The target is a HicB-like antitoxin domain protein from Secundilactobacillus. Its site combines a polar helix face with a neighbouring strand and loops, and the binder is a nanobody. Nothing here has been tested at the bench: all structures and binding effects are computed.

Target sequence: MAQRLVYPAIFDPTVMINRVQITVPDVPGVKVMGTTNEQAAQKAAEAVGKELVKSNDELPVPSTPGELKTKPGQTVSFIVLDLDEYRK

Starting nanobody: QVQLVESGGGLVQAGGSLRLSCTASGRTSSISDMAWFRQAPGKEREFLATVDFDLDSTYYMDSVKGRFTISRDKGKNTVYLQMDSLKPEDTAVYYCTAYRDYPVPSEYWGQGTQVTVSS

The two are predicted to dock like this:
Amino acid sequence: MAQRLVYPAIFDPTVMINRVQITVPDVPGVKVMGTTNEQAAQKAAEAVGKELVKSNDELPVPSTPGELKTKPGQTVSFIVLDLDEYRK
Amino acid sequence: QVQLVESGGGLVQAGGSLRLSCTASGRTSSISDMAWFRQAPGKEREFLATVDFDLDSTYYMDSVKGRFTISRDKGKNTVYLQMDSLKPEDTAVYYCTAYRDYPVPSEYWGQGTQVTVSS
């Protein structure tokens, strides 16, 4: 396990019935829509991994969950990924 | 808008196989994923599998993992559900759904195709 990353993310089930939107504020441009929390989280991890491997820049510093602003119905959870899985 | 047409349903004996197709037509260029659900009589609609068009990734619920395979024909706006090792409890109406990201995020559903698995 070369590079495990953890980022807080906003889970929003209110955008569309039968879907969950996930945004990752610390990794701009990552917004995914999934069908369950688990599947949406997997998509978010893939999107974060693919986004972060595009450059050699320092990785974004994860926010704490309390720093994220949420609206009613939204929740905060964590996206966990191994960045090396996306470095092919 | 987007229209979805499912096909390939029918009657099959337990242990058998079926392949469902779902073809999208209309404003399909911004479809970002397609998925399969099913609904048995008296039960809530159940998510089964999805393919993401942007990430080229698939996801399966545990109840069908290893038996069902979702795939996509990139040259045609068609997804497939290959169903192997069918059981009587797989009897349901199978629905295709698509999510379109823009100009307004929208979800579309097909009419459904009946799959009946006899013992």
């Amino acid at each position: 396990m070369a590079q495990r990353l953890v980022y807080p993310a906003i889970f929003d089930p209110t955008v569309m019935i039968n879907r969950v939107q996930i945004t990752v504020p610390d990794v701009p441009g990552v917004k995914v829509m999934g069908t369950t929390n688990e599947q949406a989280a997997q998509k978010a991890a893939e999107a974060v991994g693919k986004e972060l491997v595009k450059s050699n820049d320092e990785l974004p510093v994860p926010s704490t969950p309390g720093e994220l602003k949420t609206k009613p119905g939204q929740t905060v959870s964590f996206i966990v990924l191994d960045l090396d899985e996306y470095r092919k | 808008q987007v229209q979805l047409v499912e096909s390939g349903g029918g009657l099959v004996q337990a242990g058998g196989s079926l392949r469902l197709s779902c073809t999208a037509s209309g404003r399909t260029s911004s479809i970002s994923d397609m998925a399969w659900f099913r609904q048995a009589p008296g039960k809530e609609r159940e998510f089964l599998a999805t393919v993401d068009f942007d990430l080229d990734s698939t996801y399966y619920m545990d109840s069908v993992k290893g038996r069902f395979t979702i795939s996509r024909d990139k040259g045609k706006n068609t997804v497939y559900l290959q169903m192997d090792s069918l059981k009587p409890e797989d009897t349901a109406v199978y629905y295709c759904t698509a999510y379109r990201d823009y100009p307004v995020p929208s979800e579309y559903w097909g009419q459904g195709t009946q799959v009946t698995v006899s013992s």

Numbering runs sequentially along each chain, without an antibody scheme. The target's helix presents E38, Q39, Q42, K43 and E46, its strand K31, V32 and M33, and its loops M16 to R19, T35 and T36. Every mutation is in the nanobody, and each mutant is built from and compared with the current lead, initially the starting design.

Q: How does S106I look for binding?

A: Unremarkable, with predicted binding about unchanged. This CDR3 position only grazes target M16, whether serine or isoleucine, so the greasier side chain seems to find little to grip. Binder L55 also slips off target K50. The mutation is set aside.

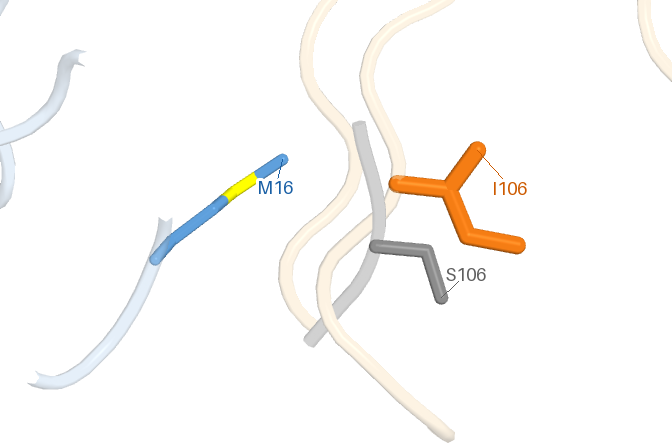
S106I beside target M16, with the old side chain gray, the new one orange and target residues blue. In every panel, a dashed line is a polar contact in that particular model; the text follows the consensus of the predictions, so the two can differ.

Q: Does binding get worse or better with R100Y?

A: Better, the prediction says, and this becomes the current lead. Neither arginine nor tyrosine at this CDR3 position touches the target steadily, while binder L55 and E107 lose their packing on target K50 and M16 respectively. The contacts don't explain the gain.

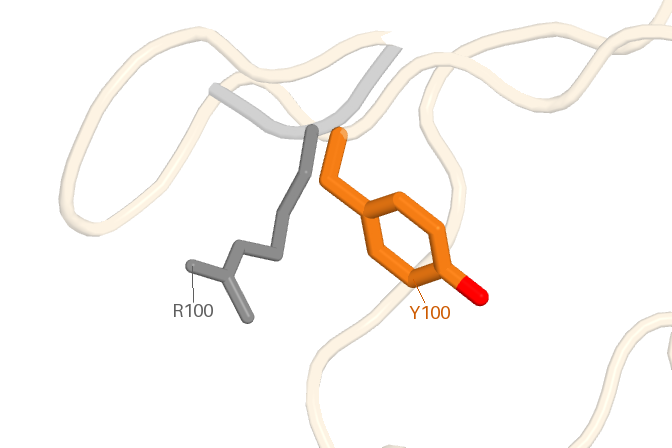
R100Y, with no target residue close enough to draw.

Q: What's D33G likely to do to binding?

A: Likely diminish it greatly. Binder D33, in CDR1, forms salt bridges with target R19 and K43. With glycine, no reliable bound arrangement emerges, which suggests that these basic residues need an acidic partner. The current lead stays.

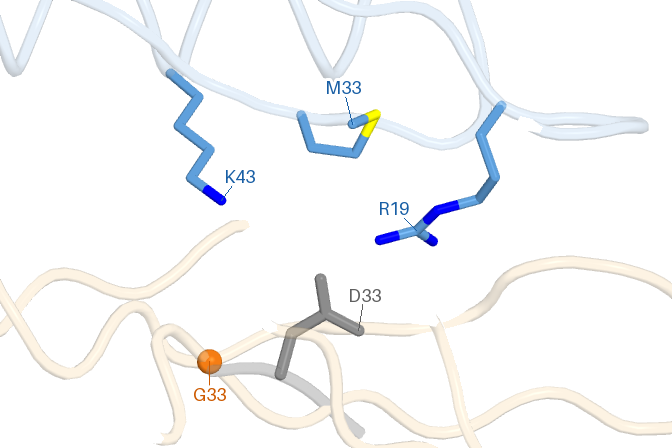
D33G with target R19, M33 and K43.

Q: What effect do Y99F and V104D together have on affinity?

A: Predicted affinity increases, and both CDR3 mutations join the current lead. Phenylalanine rests on target M16, R19 and M33 just as tyrosine does, while position 104 makes no lasting contact either way. A ring without a hydroxyl may suit the methionines, but neither mutation can be credited alone.

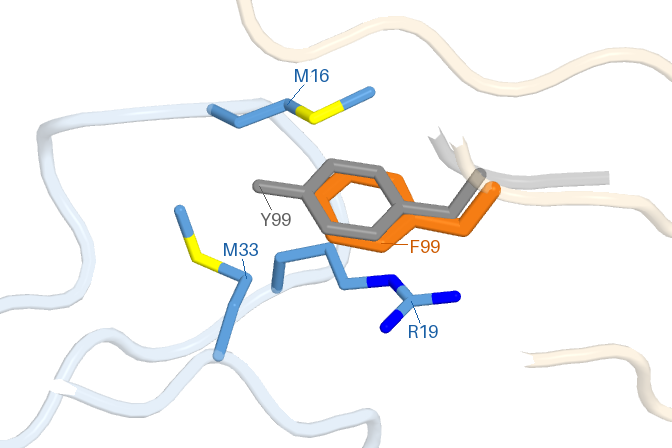
Y99F with target M16, R19 and M33.

Q: Is binding lost with P105E and S106L?

A: Yes, modelled binding declines sharply, and the pair is dropped. In the current lead, CDR3's P105 lies against target M33 and S106 skims target M16; the mutant has no convincing placement. Trading a rigid, nonpolar proline for a charge beside methionine could be costly, though the leucine may contribute.

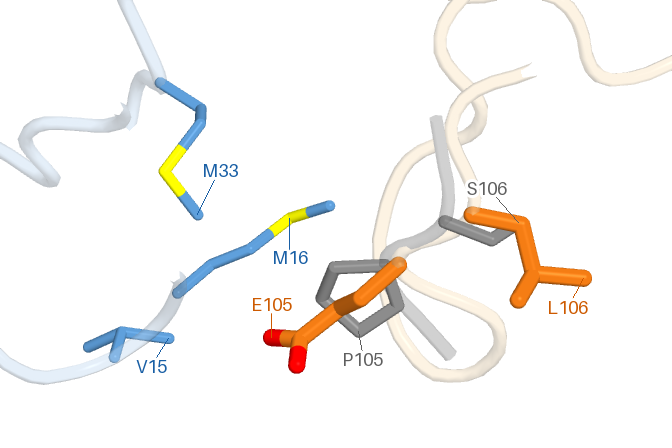
P105E and S106L with target V15, M16 and M33.

Q: How should a mutant with S57K, Y102L and S106I rank against the current lead?

A: Far above it in predicted binding, so all three are carried forward. In CDR2, position 57 gives up a hydrogen bond to target E46 and merely brushes target Q42. In CDR3, position 102 still has no steady contact and 106 still grazes target M16.

The nanobody also shifts on the site. Its D33 trades the salt bridge with target K43 for a hydrogen bond to Q39. Its framework F37 moves from target T35 to N18, and its T50 leaves target Q39 to hydrogen-bond with T35. This reseating may explain the gain, but no single mutation is isolated as its cause.

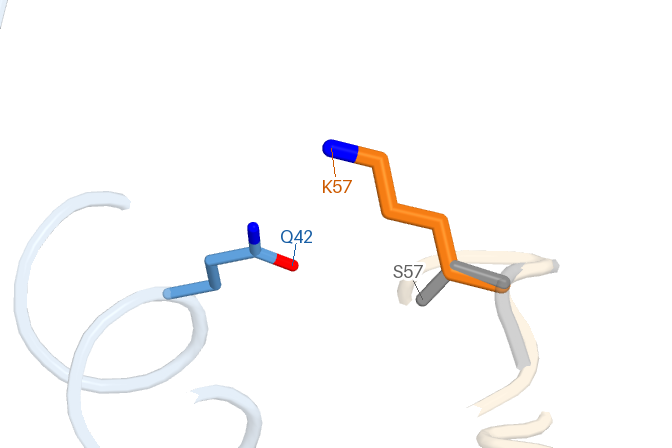
S57K near target Q42, with the old binder laid onto the new pose.

Q: How do Y59W and P105V look for binding?

A: Poor; predicted binding deteriorates badly, and neither is kept. CDR2's Y59 lies across target E38, Q39 and Q42 and hydrogen-bonds to Q42. Tryptophan loses that bond and the E38 contact. Valine at 105 keeps target M33 but loses the proline's contact with M16. Binder T50 and D101 also lose hydrogen bonds to target T35 and the M33 backbone respectively. Either mutation could be responsible.

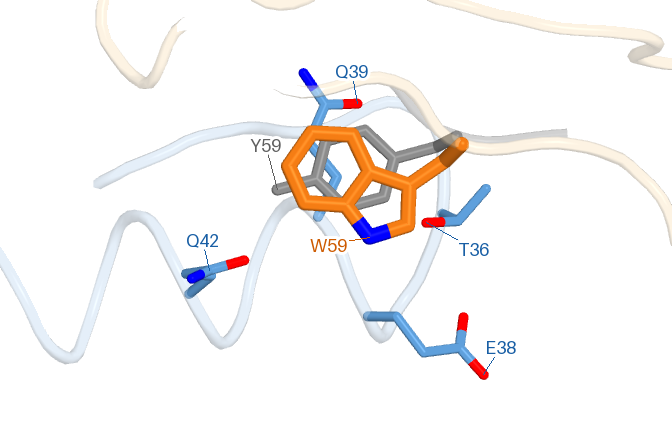
Y59W with target T36, E38, Q39 and Q42.

Q: Does binding get worse or better with A35V, T50K and L55M?

A: Much worse, most likely, so the current lead stands. CDR1's A35 sits at the edge of target T35, CDR2's T50 packs and hydrogen-bonds there, and CDR2's L55 leans on target Q42, K43 and E46. The mutant cannot be placed with confidence. Larger side chains may crowd target T35, but the three effects are inseparable.

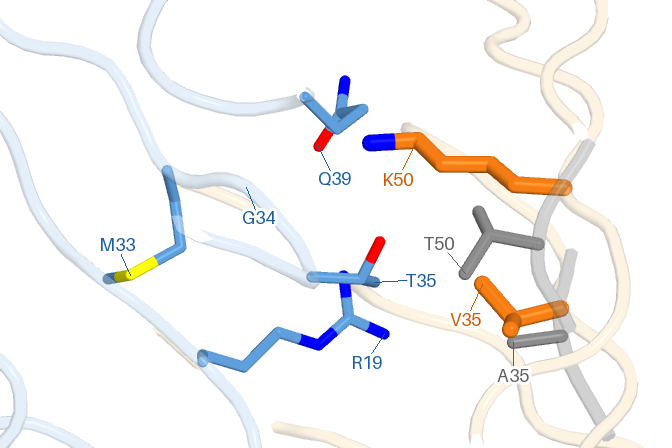
T50K and A35V with target R19, M33, G34, T35 and Q39.

Q: What are F99Y and P105S likely to do to binding?

A: Likely weaken it severely, and both are discarded. The restored tyrosine still covers target M16, R19 and M33, but serine leaves M33 and scarcely reaches M16. Binder T50 and D101 lose their hydrogen bonds, despite a new salt bridge from binder D54 to target K43. Both mutations add hydroxyls near the methionines, a plausible shared cost.

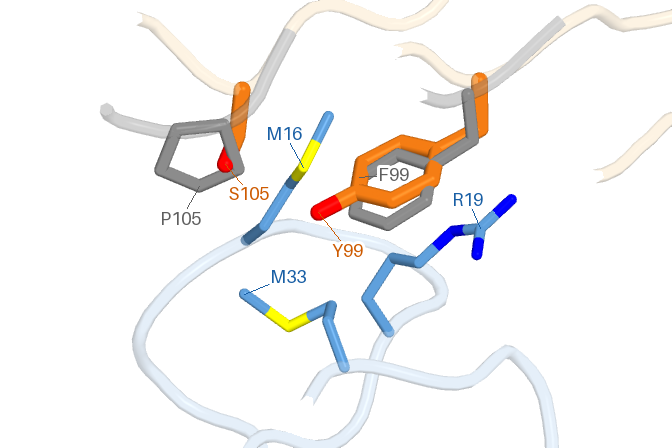
F99Y and P105S with target M16, R19 and M33.

Q: What effect does L55A have on affinity?

A: Computed affinity decreases steeply, so leucine stays. It spans target Q42, K43 and E46, whereas alanine only just reaches E46. Binder D33 and T50 lose hydrogen bonds to target Q39 and T35, and a new salt bridge from binder K57 to target E46 fails to compensate. The carbon stems of these polar helix residues apparently offer a useful surface for leucine.

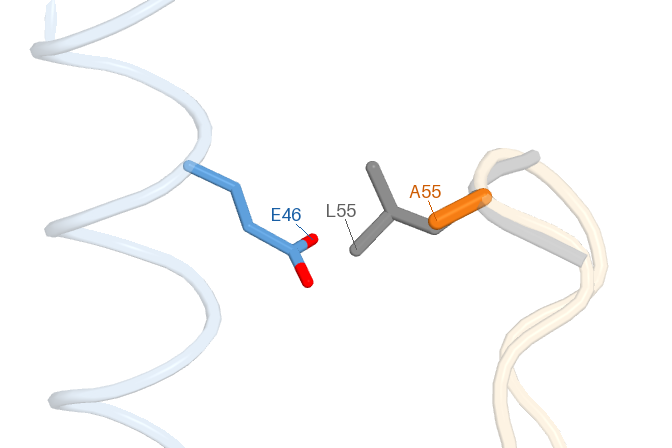
L55A near target E46, with the old binder laid onto the new pose.

Q: Is binding lost with D54V?

A: No, it's predicted to be roughly preserved, and the current lead is retained. This CDR2 aspartate has no steady partner, and valine makes only glancing contact with target E46. The position seems peripheral.

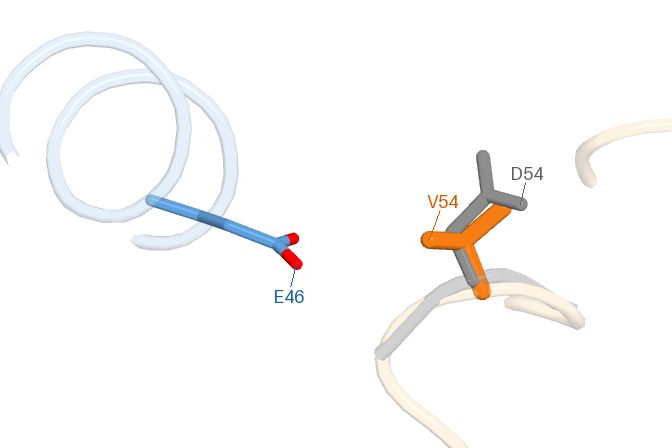
D54V near target E46.

Q: How should F99W rank against the current lead?

A: Far below it in predicted binding, so phenylalanine remains. Tryptophan meets the same target residues, M16, R19 and M33. However, binder T50 loses its hydrogen bond to target T35, and binder D101 loses its links to the target's M33 backbone and K43. New contacts elsewhere don't offset this. The bigger ring may push its neighbours out of position.

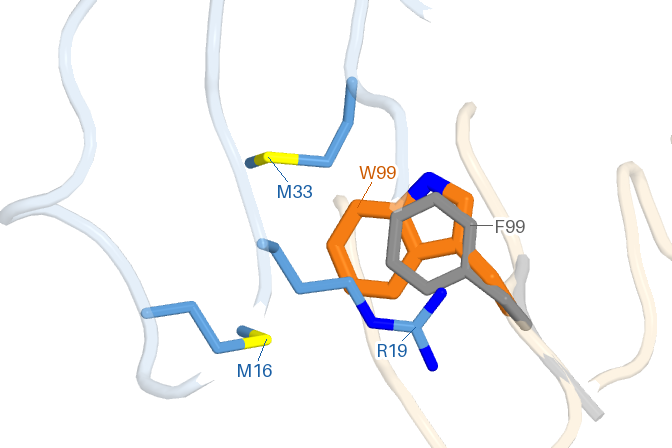
F99W with target M16, R19 and M33.

Q: How does D101L look for binding?

A: Very poor; modelled binding falls heavily, and the mutation is rejected. CDR3's D101 nestles against target V32, hydrogen-bonds to the M33 backbone and pairs with K43. Leucine is similar in size but cannot make those polar links, and it holds no steady contact. Binder T50's hydrogen bond and P105's contact with target M16 go too. Binder D54 picks up target K43, apparently a poor substitute.

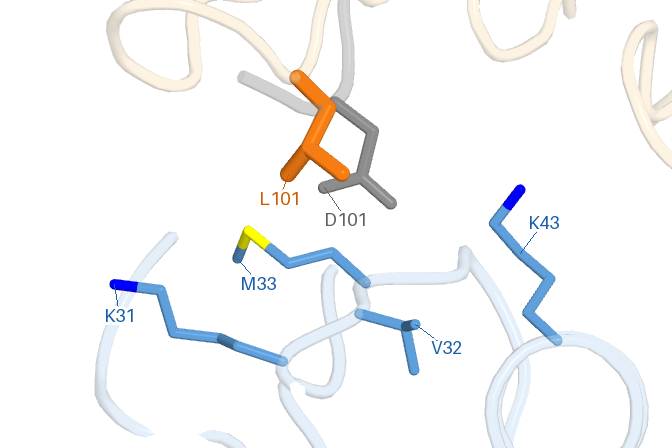
D101L with target K31, V32, M33 and K43.

Q: Does binding get worse or better with Y59A and P103N?

A: Far worse, by prediction, and neither is adopted. Alanine removes the ring and hydroxyl that engage the target helix. CDR3's P103 hydrogen-bonds through its backbone to target K31, and asparagine may loosen that stretch of loop. With no dependable model of the mutant complex, both explanations remain tentative.

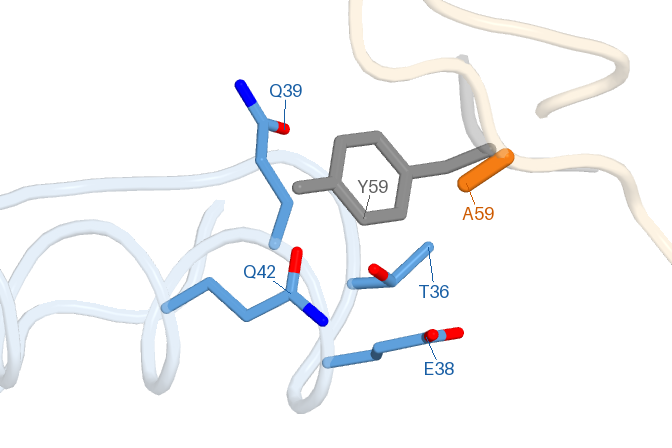
Y59A with target T36, E38, Q39 and Q42, the mutant laid onto the earlier design's pose.

Q: What are A35D, Y59D and F99M likely to do to binding?

A: Likely reduce it drastically, leaving the current lead in place. No credible bound arrangement is found. The mutant gives up the rings on the target's helix and methionines, and adds acids where binder residues meet target T35 and E38. Lost packing or charge repulsion could each contribute.

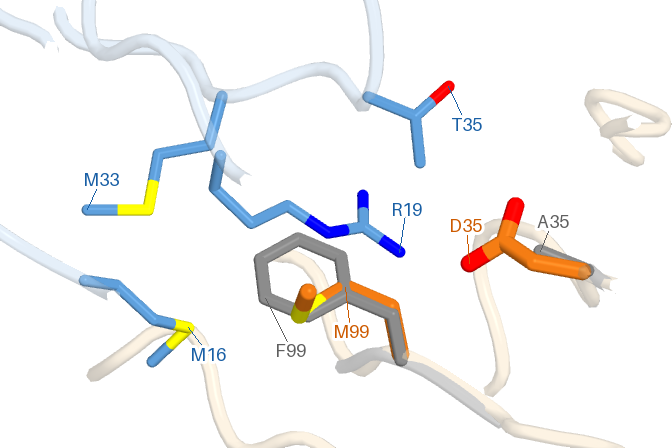
F99M and A35D with target M16, R19, M33 and T35, the mutant laid onto the earlier design's pose.

Q: What effect does T50S have on affinity?

A: Predicted affinity drops a long way, so threonine stays. It packs against and hydrogen-bonds to target T35, whereas serine bonds to target Q39 instead. Binder D101 also loses its hydrogen bond and salt bridge. Threonine's extra methyl probably supplies packing and helps aim the hydroxyl.

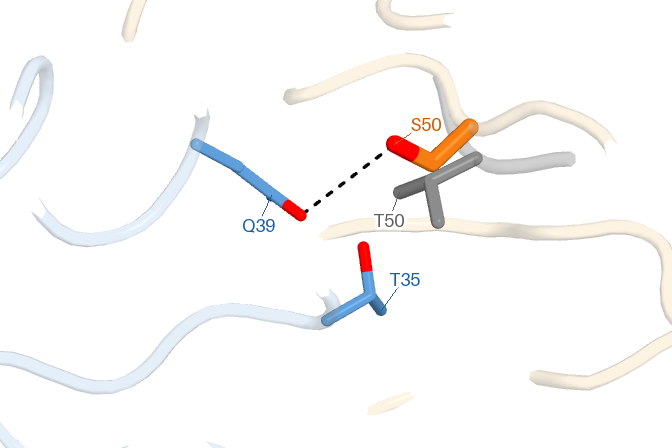
T50S with target T35 and Q39.

The best design overall carries S57K, Y99F, R100Y, Y102L, V104D and S106I. It is predicted to bind far better than the start, with a confidently modelled interface.

Final nanobody: QVQLVESGGGLVQAGGSLRLSCTASGRTSSISDMAWFRQAPGKEREFLATVDFDLDKTYYMDSVKGRFTISRDKGKNTVYLQMDSLKPEDTAVYYCTAFYDLPDPIEYWGQGTQVTVSS

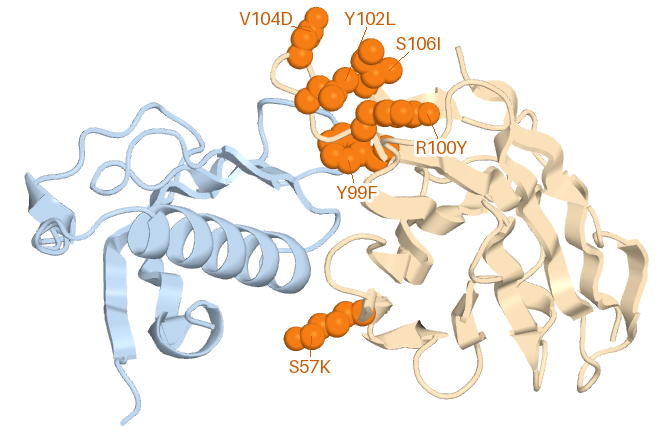
The whole final complex, target pale blue and binder pale orange, with side chains that differ from the start as orange spheres.

For this target, the predictions favor acids facing its basic residues: binder D33 and E107 at R19, and binder D52 and D101 at K43, with D101 also securing the strand backbone. Against the target's methionines they favor phenylalanine at 99 and, less certainly, proline at 105. Along the helix they favor leucine at 55 and tyrosine at 59, and beside target T35, threonine at 50. Binder P103 and framework F37 and F47 complete the interface. The support for positions 59, 103 and 105 comes only from combined mutations.

The predictions argue against removing the acid at 33 or 101, shrinking 50 or 55, or enlarging 99 to tryptophan. Position 54 tolerates valine. The predicted gains come mostly with mutations at positions that touch the target little or not at all, so the favored approach is to preserve the central contacts and vary the residues around them.